Mutating a nanobody against a bacterial PIN domain-containing protein

Target, a bacterial PIN domain-containing protein: MIAADTSAWVDYSKGVESSCSKHLEAAIFDGSLTMPAPVLFEILSAPGLTKEAEKSILELPRLEITTGFWDRAGRLRRAILKIGLKARSMDCLIAQNCIDHGIGLIASDRDFRHYLKFGLKIV

Starting nanobody, numbered sequentially rather than by an antibody scheme: DVQLVESGGGVVQPGGSLRLSCVASGYIASISSMGWYRQAPGKEREKVAHINRSGDTSYADSAKGRFTISRDESKNTVYLQMNSLRPEDTAAYYCRALDRLLLRMYWGQGTLVTVSS

A model of the two together, with the target as the first chain:
Amino acid sequence: MIAADTSAWVDYSKGVESSCSKHLEAAIFDGSLTMPAPVLFEILSAPGLTKEAEKSILELPRLEITTGFWDRAGRLRRAILKIGLKARSMDCLIAQNCIDHGIGLIASDRDFRHYLKFGLKIV
Amino acid sequence: DVQLVESGGGVVQPGGSLRLSCVASGYIASISSMGWYRQAPGKEREKVAHINRSGDTSYADSAKGRFTISRDESKNTVYLQMNSLRPEDTAAYYCRALDRLLLRMYWGQGTLVTVSS
């Protein structure tokens, strides 16, 4: 099972053929894609989301939020900020959700590399 | 709506070859990925091969080195060349397609491949 960052979904929906959007498409086709809760939130926020696409997205397997997730995510973000690195709240939530499940993340944003030493796998 | 029609199945001896075809029709402008799944009696459907619009391919381990997927955009057709067939390749083979805009997966009706002496 594999997850994808919101930017991969944006590229995919626009028909932009990037390394990440191609990887995302293959994961959809293979049935190996899971949905992080923060990514689902961002996708469902899109005003142009069609009913058909929404139905398909809601049927994807999800990464459950586990006990202590919010505490871990907050501490994770603080650890990165303390060493002077950029750590957006949404990226941290996505990263922590994947770390908790041992799921690799399709992402092109280099800021996700800050999370590698905390157990994030970028694929 | 999208319709997928498979052809090329049949009965073949072990070591033989078959070429499957799948023609896509209807509202196909946003079909981006196509490929093949198969289902042997008493088993779940499993991926065999995938090809995207750029021509990137991937294969199940059981198919690598023996099967080749290809795509003819001018005919809206995807092919599966199956060589060195074995009895365990006996299955119903299904074309599958992904609509990028709707995030909708389509199935064909299937074509039967039987490998036996």
């Amino acid at each position: 099972m594999i997850a994808a960052d919101t930017s991969a979904w944006v590229d995919y929906s626009k028909g932009v053929e990037s390394s990440c959007s191609k990887h995302l498409e293959a994961a959809i086709f293979d049935g190996s894609l899971t949905m992080p809760a923060p990514v689902l939130f961002e996708i469902l926020s899109a005003p142009g989301l069609t009913k058909e696409a929404e139905k398909s997205i809601l049927e994807l397997p999800r990464l459950e939020i586990t006990t202590g997730f919010w505490d871990r995510a907050g501490r994770l973000r603080r650890a990165i900020l303390k060493i002077g690195l950029k750590a957006r709240s949404m990226d941290c939530l996505i990263a922590q959700n994947c770390i908790d499940h041992g799921i690799g993340l399709i992402a092109s944003d280099r800021d996700f590399r800050h999370y590698l030493k905390f157990g994030l796998k970028i694929v | 709506d999208v319709q997928l029609v498979e052809s090329g199945g049949g009965v073949v001896q072990p070591g033989g070859s078959l070429r499957l075809s799948c023609v896509a029709s209807g509202y196909i402008a946003s079909i981006s990925s196509m490929g093949w799944y198969r289902q042997a009696p008493g088993k779940e459907r499993e991926k065999v091969a995938h090809i995207n619009r750029s021509g990137d391919t991937s294969y199940a381990d059981s198919a690598k080195g023996r099967f080749t997927i290809s795509r003819d955009e001018s005919k809206n057709t995807v092919y599966l060349q199956m060589n060195s067939l074995r009895p365990e390749d006996t299955a119903a083979y299904y074309c599958r397609a992904l609509d990028r805009l709707l995030l909708r997966m389509y199935w064909g009706q299937g074509t039967l491949v039987t490998v036996s002496s």

All structures and changes in binding described here are computed predictions, not measurements.

The first mutant changes S to D at position 33, in the nanobody's CDR1, and is predicted to impair binding. S33 hydrogen-bonds to the target's E25, including through its backbone. D33 still rests against E25 and the target's F29, but loses those bonds and brings a negative charge close to the glutamate. Repulsion is a likely cause, and the starting design stays.

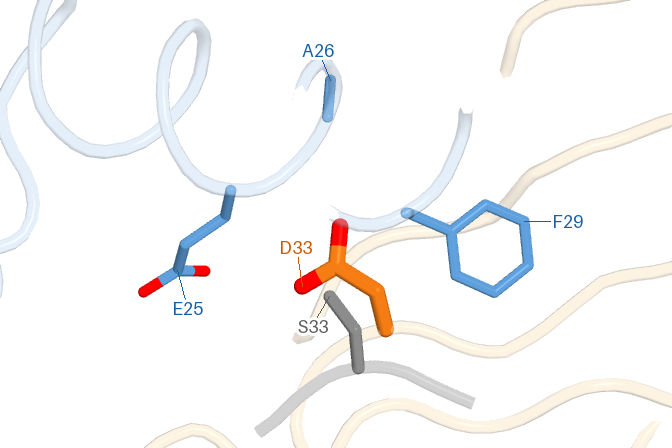
S to D at position 33 beside target E25, A26 and F29, with the old side chain gray, the new one orange and target residues blue. Here and below, any dashes link polar atoms that lie close in one sampled model; the text counts only contacts that most of the models share.

Changing R to P at position 53 in CDR2, together with A to R at position 97 in CDR3, gives a mutant that scores far below the start. The old residues only graze the target's E17 and F29, respectively, and neither replacement makes a lasting contact. The nanobody's S32 and the backbone of its S33 both lose hydrogen bonds to target E25. Either mutation could be distorting the loops.

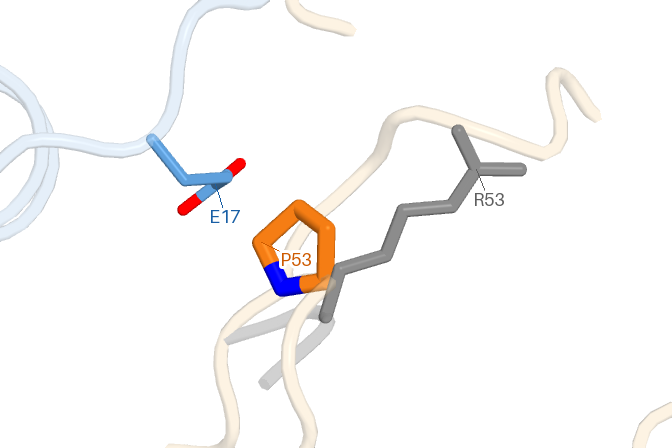
R to P at position 53, with target E17.

Two CDR3 mutations, R to P at position 100 and L to F at position 103, are predicted to impair binding severely. In the starting design, R100 lies against the target's Y12 and G15 and hydrogen-bonds to the backbone of S13, while L103 nestles among target W9, Y12, A53 and I57. The mutant cannot be placed on the target reliably. Proline may constrain the loop, or phenylalanine may be too bulky, but the two effects cannot be separated.

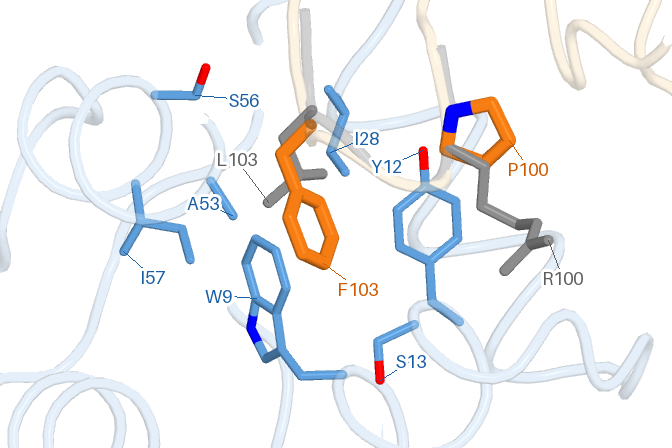
R to P at position 100 and L to F at position 103, with target W9, Y12, S13, I28, A53, S56 and I57.

With S to K at position 54, in CDR2, the nanobody is expected to be a much weaker binder. Serine's hydrogen bond to target E17 gives way to a salt bridge, which looks attractive in isolation. However, the nanobody's S33 loses its backbone bond to target E25 and its contact with F29. Accommodating the longer side chain may shift the binder at a cost the charge pair cannot repay.

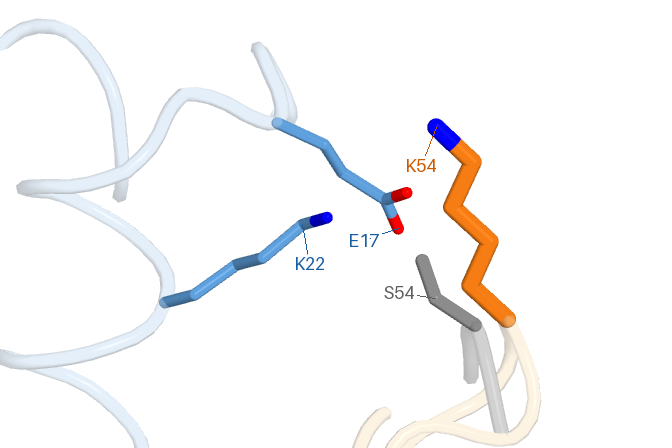
S to K at position 54, with target E17 and K22.

The mutant with S to F at position 33 scores well below the start. The ring covers target E25, A26 and F29, but serine's hydrogen bonds to E25 disappear. In CDR3, R100 loses its bond to target S13 and L103 leaves target W9. A ring this large may push the interface out of register.

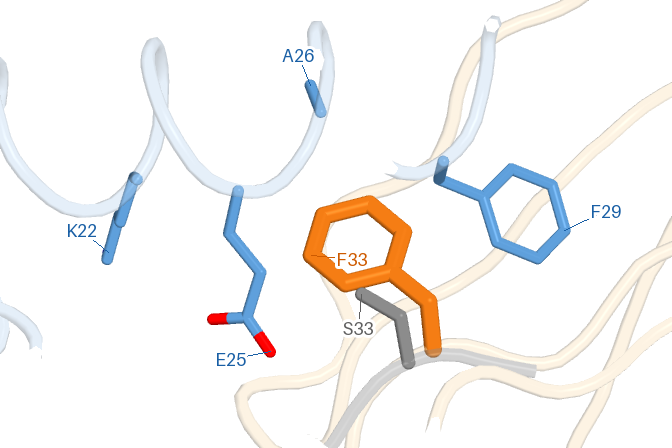
S to F at position 33, with target K22, E25, A26 and F29.

Changing L to M at position 98, in CDR3, is predicted to impair binding. Leucine sits against the target's I28, and methionine reaches Y12, E25 and F29 as well. The broader contact does not explain the outcome, though fixing a more flexible side chain in place may carry a cost.

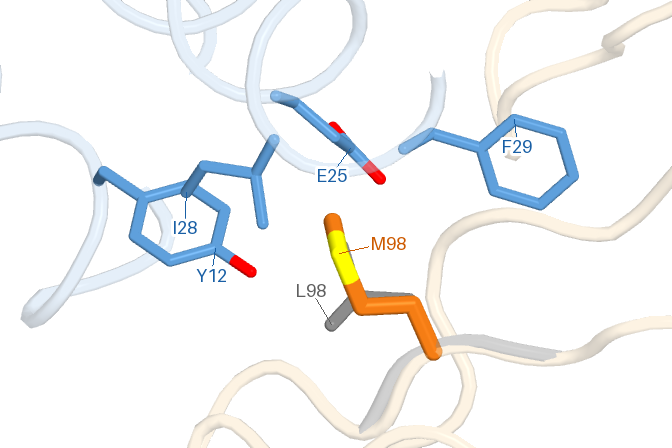
L to M at position 98, with target Y12, E25, I28 and F29.

An R to Q mutation at position 100 yields what is expected to be a weaker binder. Glutamine stays against target Y12 and hydrogen-bonds to its backbone, but gives up arginine's contacts with S13 and G15. The nanobody's S33 also loses its backbone bond to target E25. The shorter, neutral side chain seems unable to span the same surface.

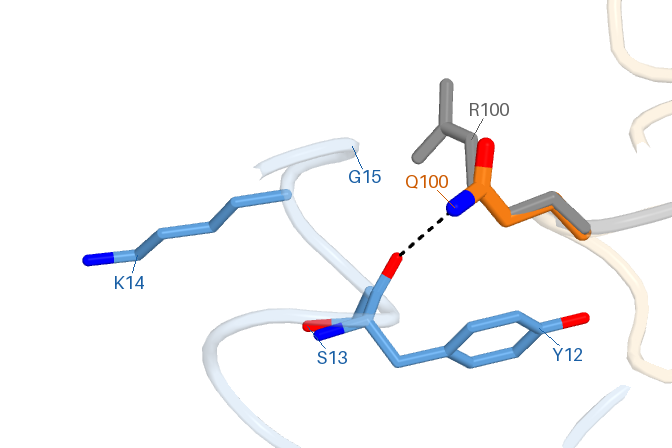
R to Q at position 100, with target Y12, S13, K14 and G15.

The mutant with R to K at position 100 also scores below the start. Lysine touches target Y12 and bonds to it through the nanobody's backbone, but the S13 and G15 contacts are again missing. Since the positive charge is preserved, arginine's advantage probably comes from its reach and its flat, hydrogen-bonding tip.

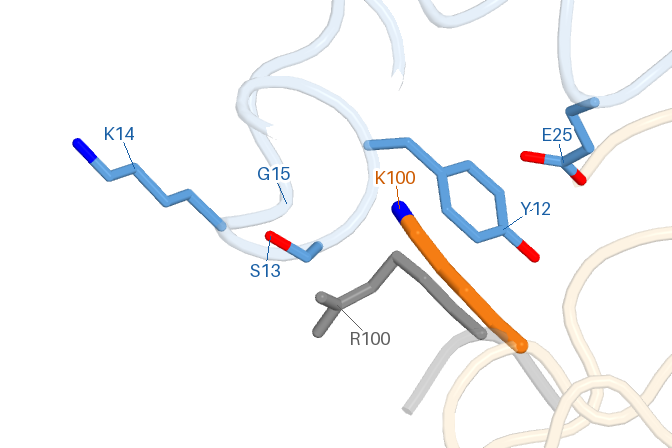
R to K at position 100, with target Y12, S13, K14, G15 and E25.

Changing S to G at position 32, in CDR1, is predicted to improve binding. Serine's hydrogen bond to target E25 goes, and glycine hardly meets that residue. The nanobody's R100 now forms a salt bridge with E25, and its R53 forms one with target E17, although R100 and framework Y37 lose bonds to the target backbone. Removing the side chain may give arginine access to the glutamate. This becomes the best design so far.

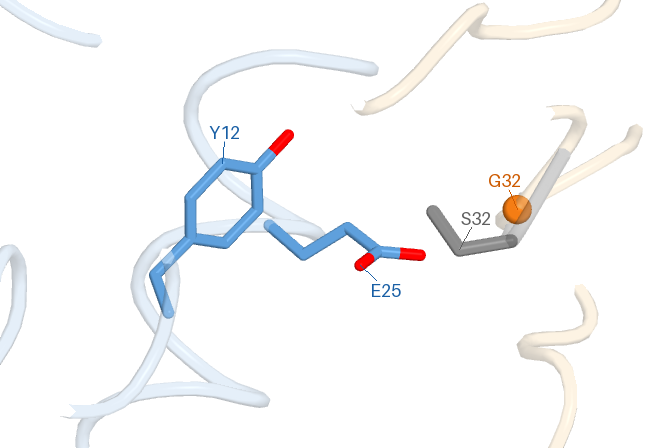
S to G at position 32, with target Y12 and E25.

Adding S to I at position 33 and R to K at position 104, in CDR3, gives a mutant that scores above the best design so far. Isoleucine gives up serine's side-chain hydrogen bond but keeps the backbone bond to target E25, and it touches A26 as well as E25 and F29. That backbone bond is absent with both aspartate and phenylalanine here. Neither residue at 104 engages the target consistently, so a snug fit at 33 is the more visible explanation, though neither mutation is tested alone. Both are carried forward with G32.

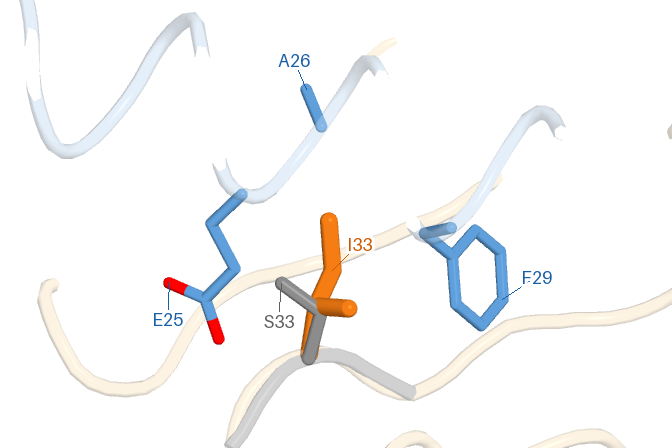
S to I at position 33, with target E25, A26 and F29.

A G to L mutation at position 32 is predicted to impair binding sharply. Leucine makes contacts with target Y12 and E25 that glycine largely lacks, but neighboring I33 loses both its backbone bond to E25 and its contact with A26. Since glycine is also favored over serine, this position appears to need free space or backbone flexibility.

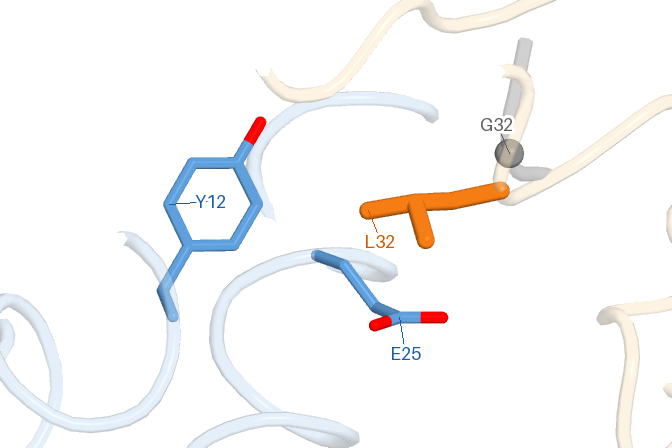
G to L at position 32, with target Y12 and E25.

Combining I to V at position 33 with L to F at position 98 is expected to make a far weaker binder than the best design so far. Valine retains the backbone bond to target E25 but no longer reaches A26. F98 adds target Y12 to leucine's contact with I28, while the nanobody's L103 loses contact with Y12 and S56. Underfilling one site and crowding the other are both plausible causes.

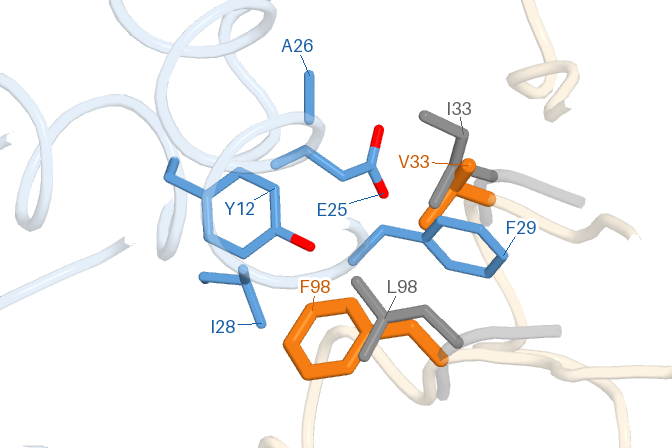
I to V at position 33 and L to F at position 98, with target Y12, E25, A26, I28 and F29.

With M to F at position 105, in CDR3, binding is predicted to improve. Methionine touches only the target's F29, whereas phenylalanine lies against both I28 and F29. The nanobody's L98 now meets F29 too, its R96 hydrogen-bonds to the F29 backbone, and its R100 trades bonds with target Y12 for one with S13. The ring seems to complete a hydrophobic cluster around this stretch of helix, and F105 joins the best design so far.

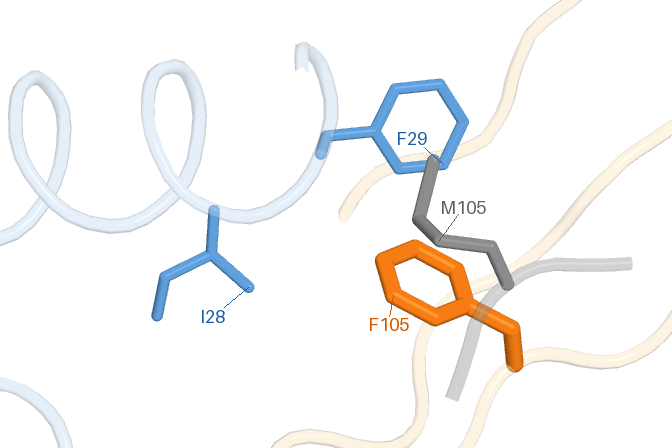
M to F at position 105, with target I28 and F29.

The mutant with G to S at position 35, in CDR1, and F to L at position 105 scores below that design. S35 presses against target F29, which glycine only brushes, while L105 keeps F29 but loses I28. The nanobody's R96 loses its bond to the F29 backbone, and its H50 loses contacts with target F29 and D30. The result fits a preference for a ring at 105, but serine may contribute too.

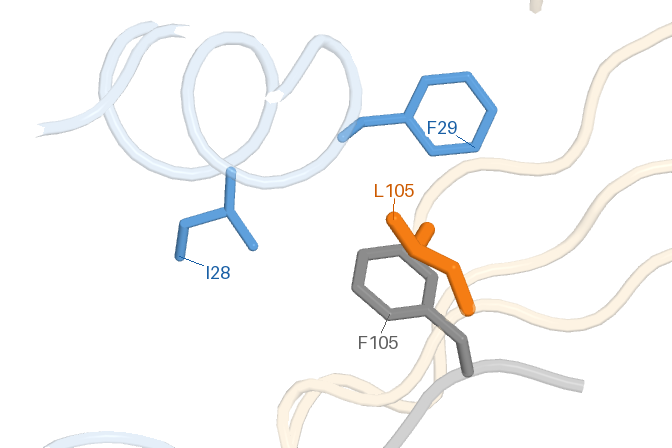
F to L at position 105, with target I28 and F29.

Changing G to E at position 35 and L to N at position 103 is predicted to impair binding greatly. No dependable bound arrangement emerges. Glutamate adds bulk and charge next to target F29, and asparagine puts a polar group where leucine fits against target Y12, A53, S56 and I57. Either could be enough to unsettle the complex.

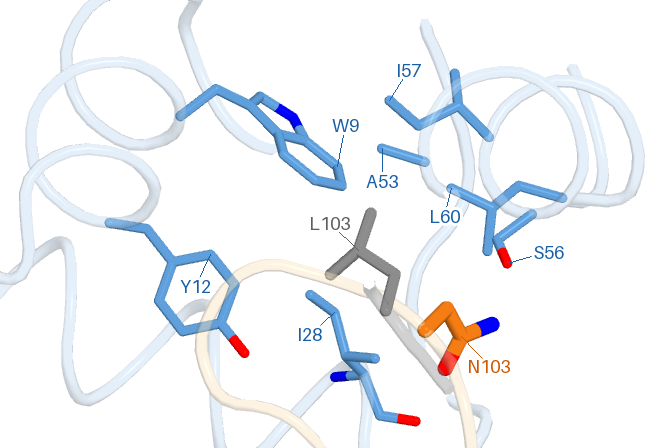
L to N at position 103, laid onto the earlier design's pose, with target W9, Y12, I28, A53, S56, I57 and L60.

An M to G mutation at position 34, in CDR1, scores far below the best design so far. Methionine has only a glancing contact with target F29, yet without it the nanobody's position on the target becomes uncertain. Contacts do not explain this. The side chain here commonly points into a nanobody's core, so its removal may leave CDR1 unsupported.

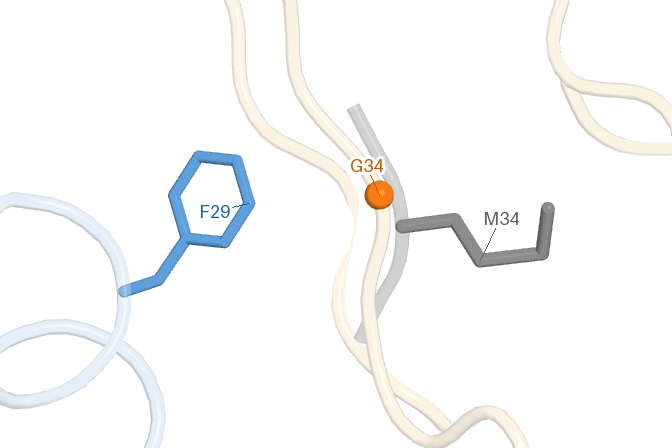
M to G at position 34, with target F29.

The best design overall carries G32, I33, K104 and F105. It has a confidently modelled interface and is expected to be a much stronger binder than the start.

Final nanobody: DVQLVESGGGVVQPGGSLRLSCVASGYIASIGIMGWYRQAPGKEREKVAHINRSGDTSYADSAKGRFTISRDESKNTVYLQMNSLRPEDTAAYYCRALDRLLLKFYWGQGTLVTVSS

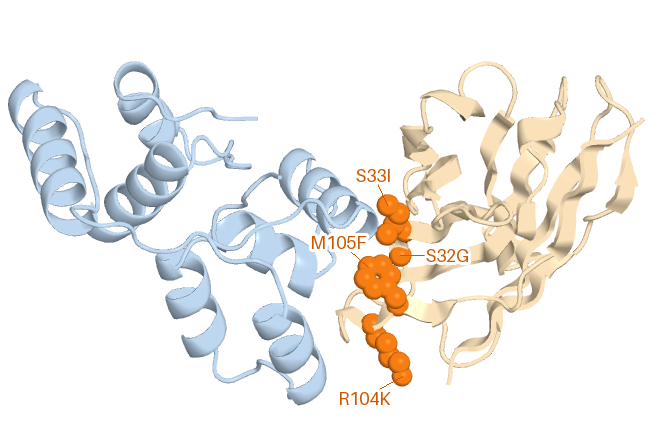
The final complex, with the target pale blue, the nanobody pale orange and side chains that differ from the start as orange spheres.

The predictions favor a binder that encloses the target's helical I28 and F29 with well-fitted hydrophobic side chains. On the nanobody, these are phenylalanine at 105, leucine at 98 and isoleucine at 33, supported by Y37, H50 and R96. Position 33 also holds target E25 through its backbone, and glycine is favored beside it at 32. Arginine at 100 spans target Y12, S13 and G15 in a way that lysine and glutamine do not. Leucine at 103 occupies a second, largely hydrophobic patch at target Y12, A53, S56 and I57, though it is only ever replaced alongside another mutation. Polar contacts complete the interface, pairing nanobody K47 with target D30, D56 with K22, and S54 with E17.

The predictions argue against a negative charge or an aromatic ring at 33, bulk at 32, lysine at 54 and removing the side chain at 34. Both proline-containing mutants also fare poorly, though each carries a second mutation. An extra contact or salt bridge is no guarantee of better predicted binding, especially when it comes at the expense of position 33's backbone bond to target E25.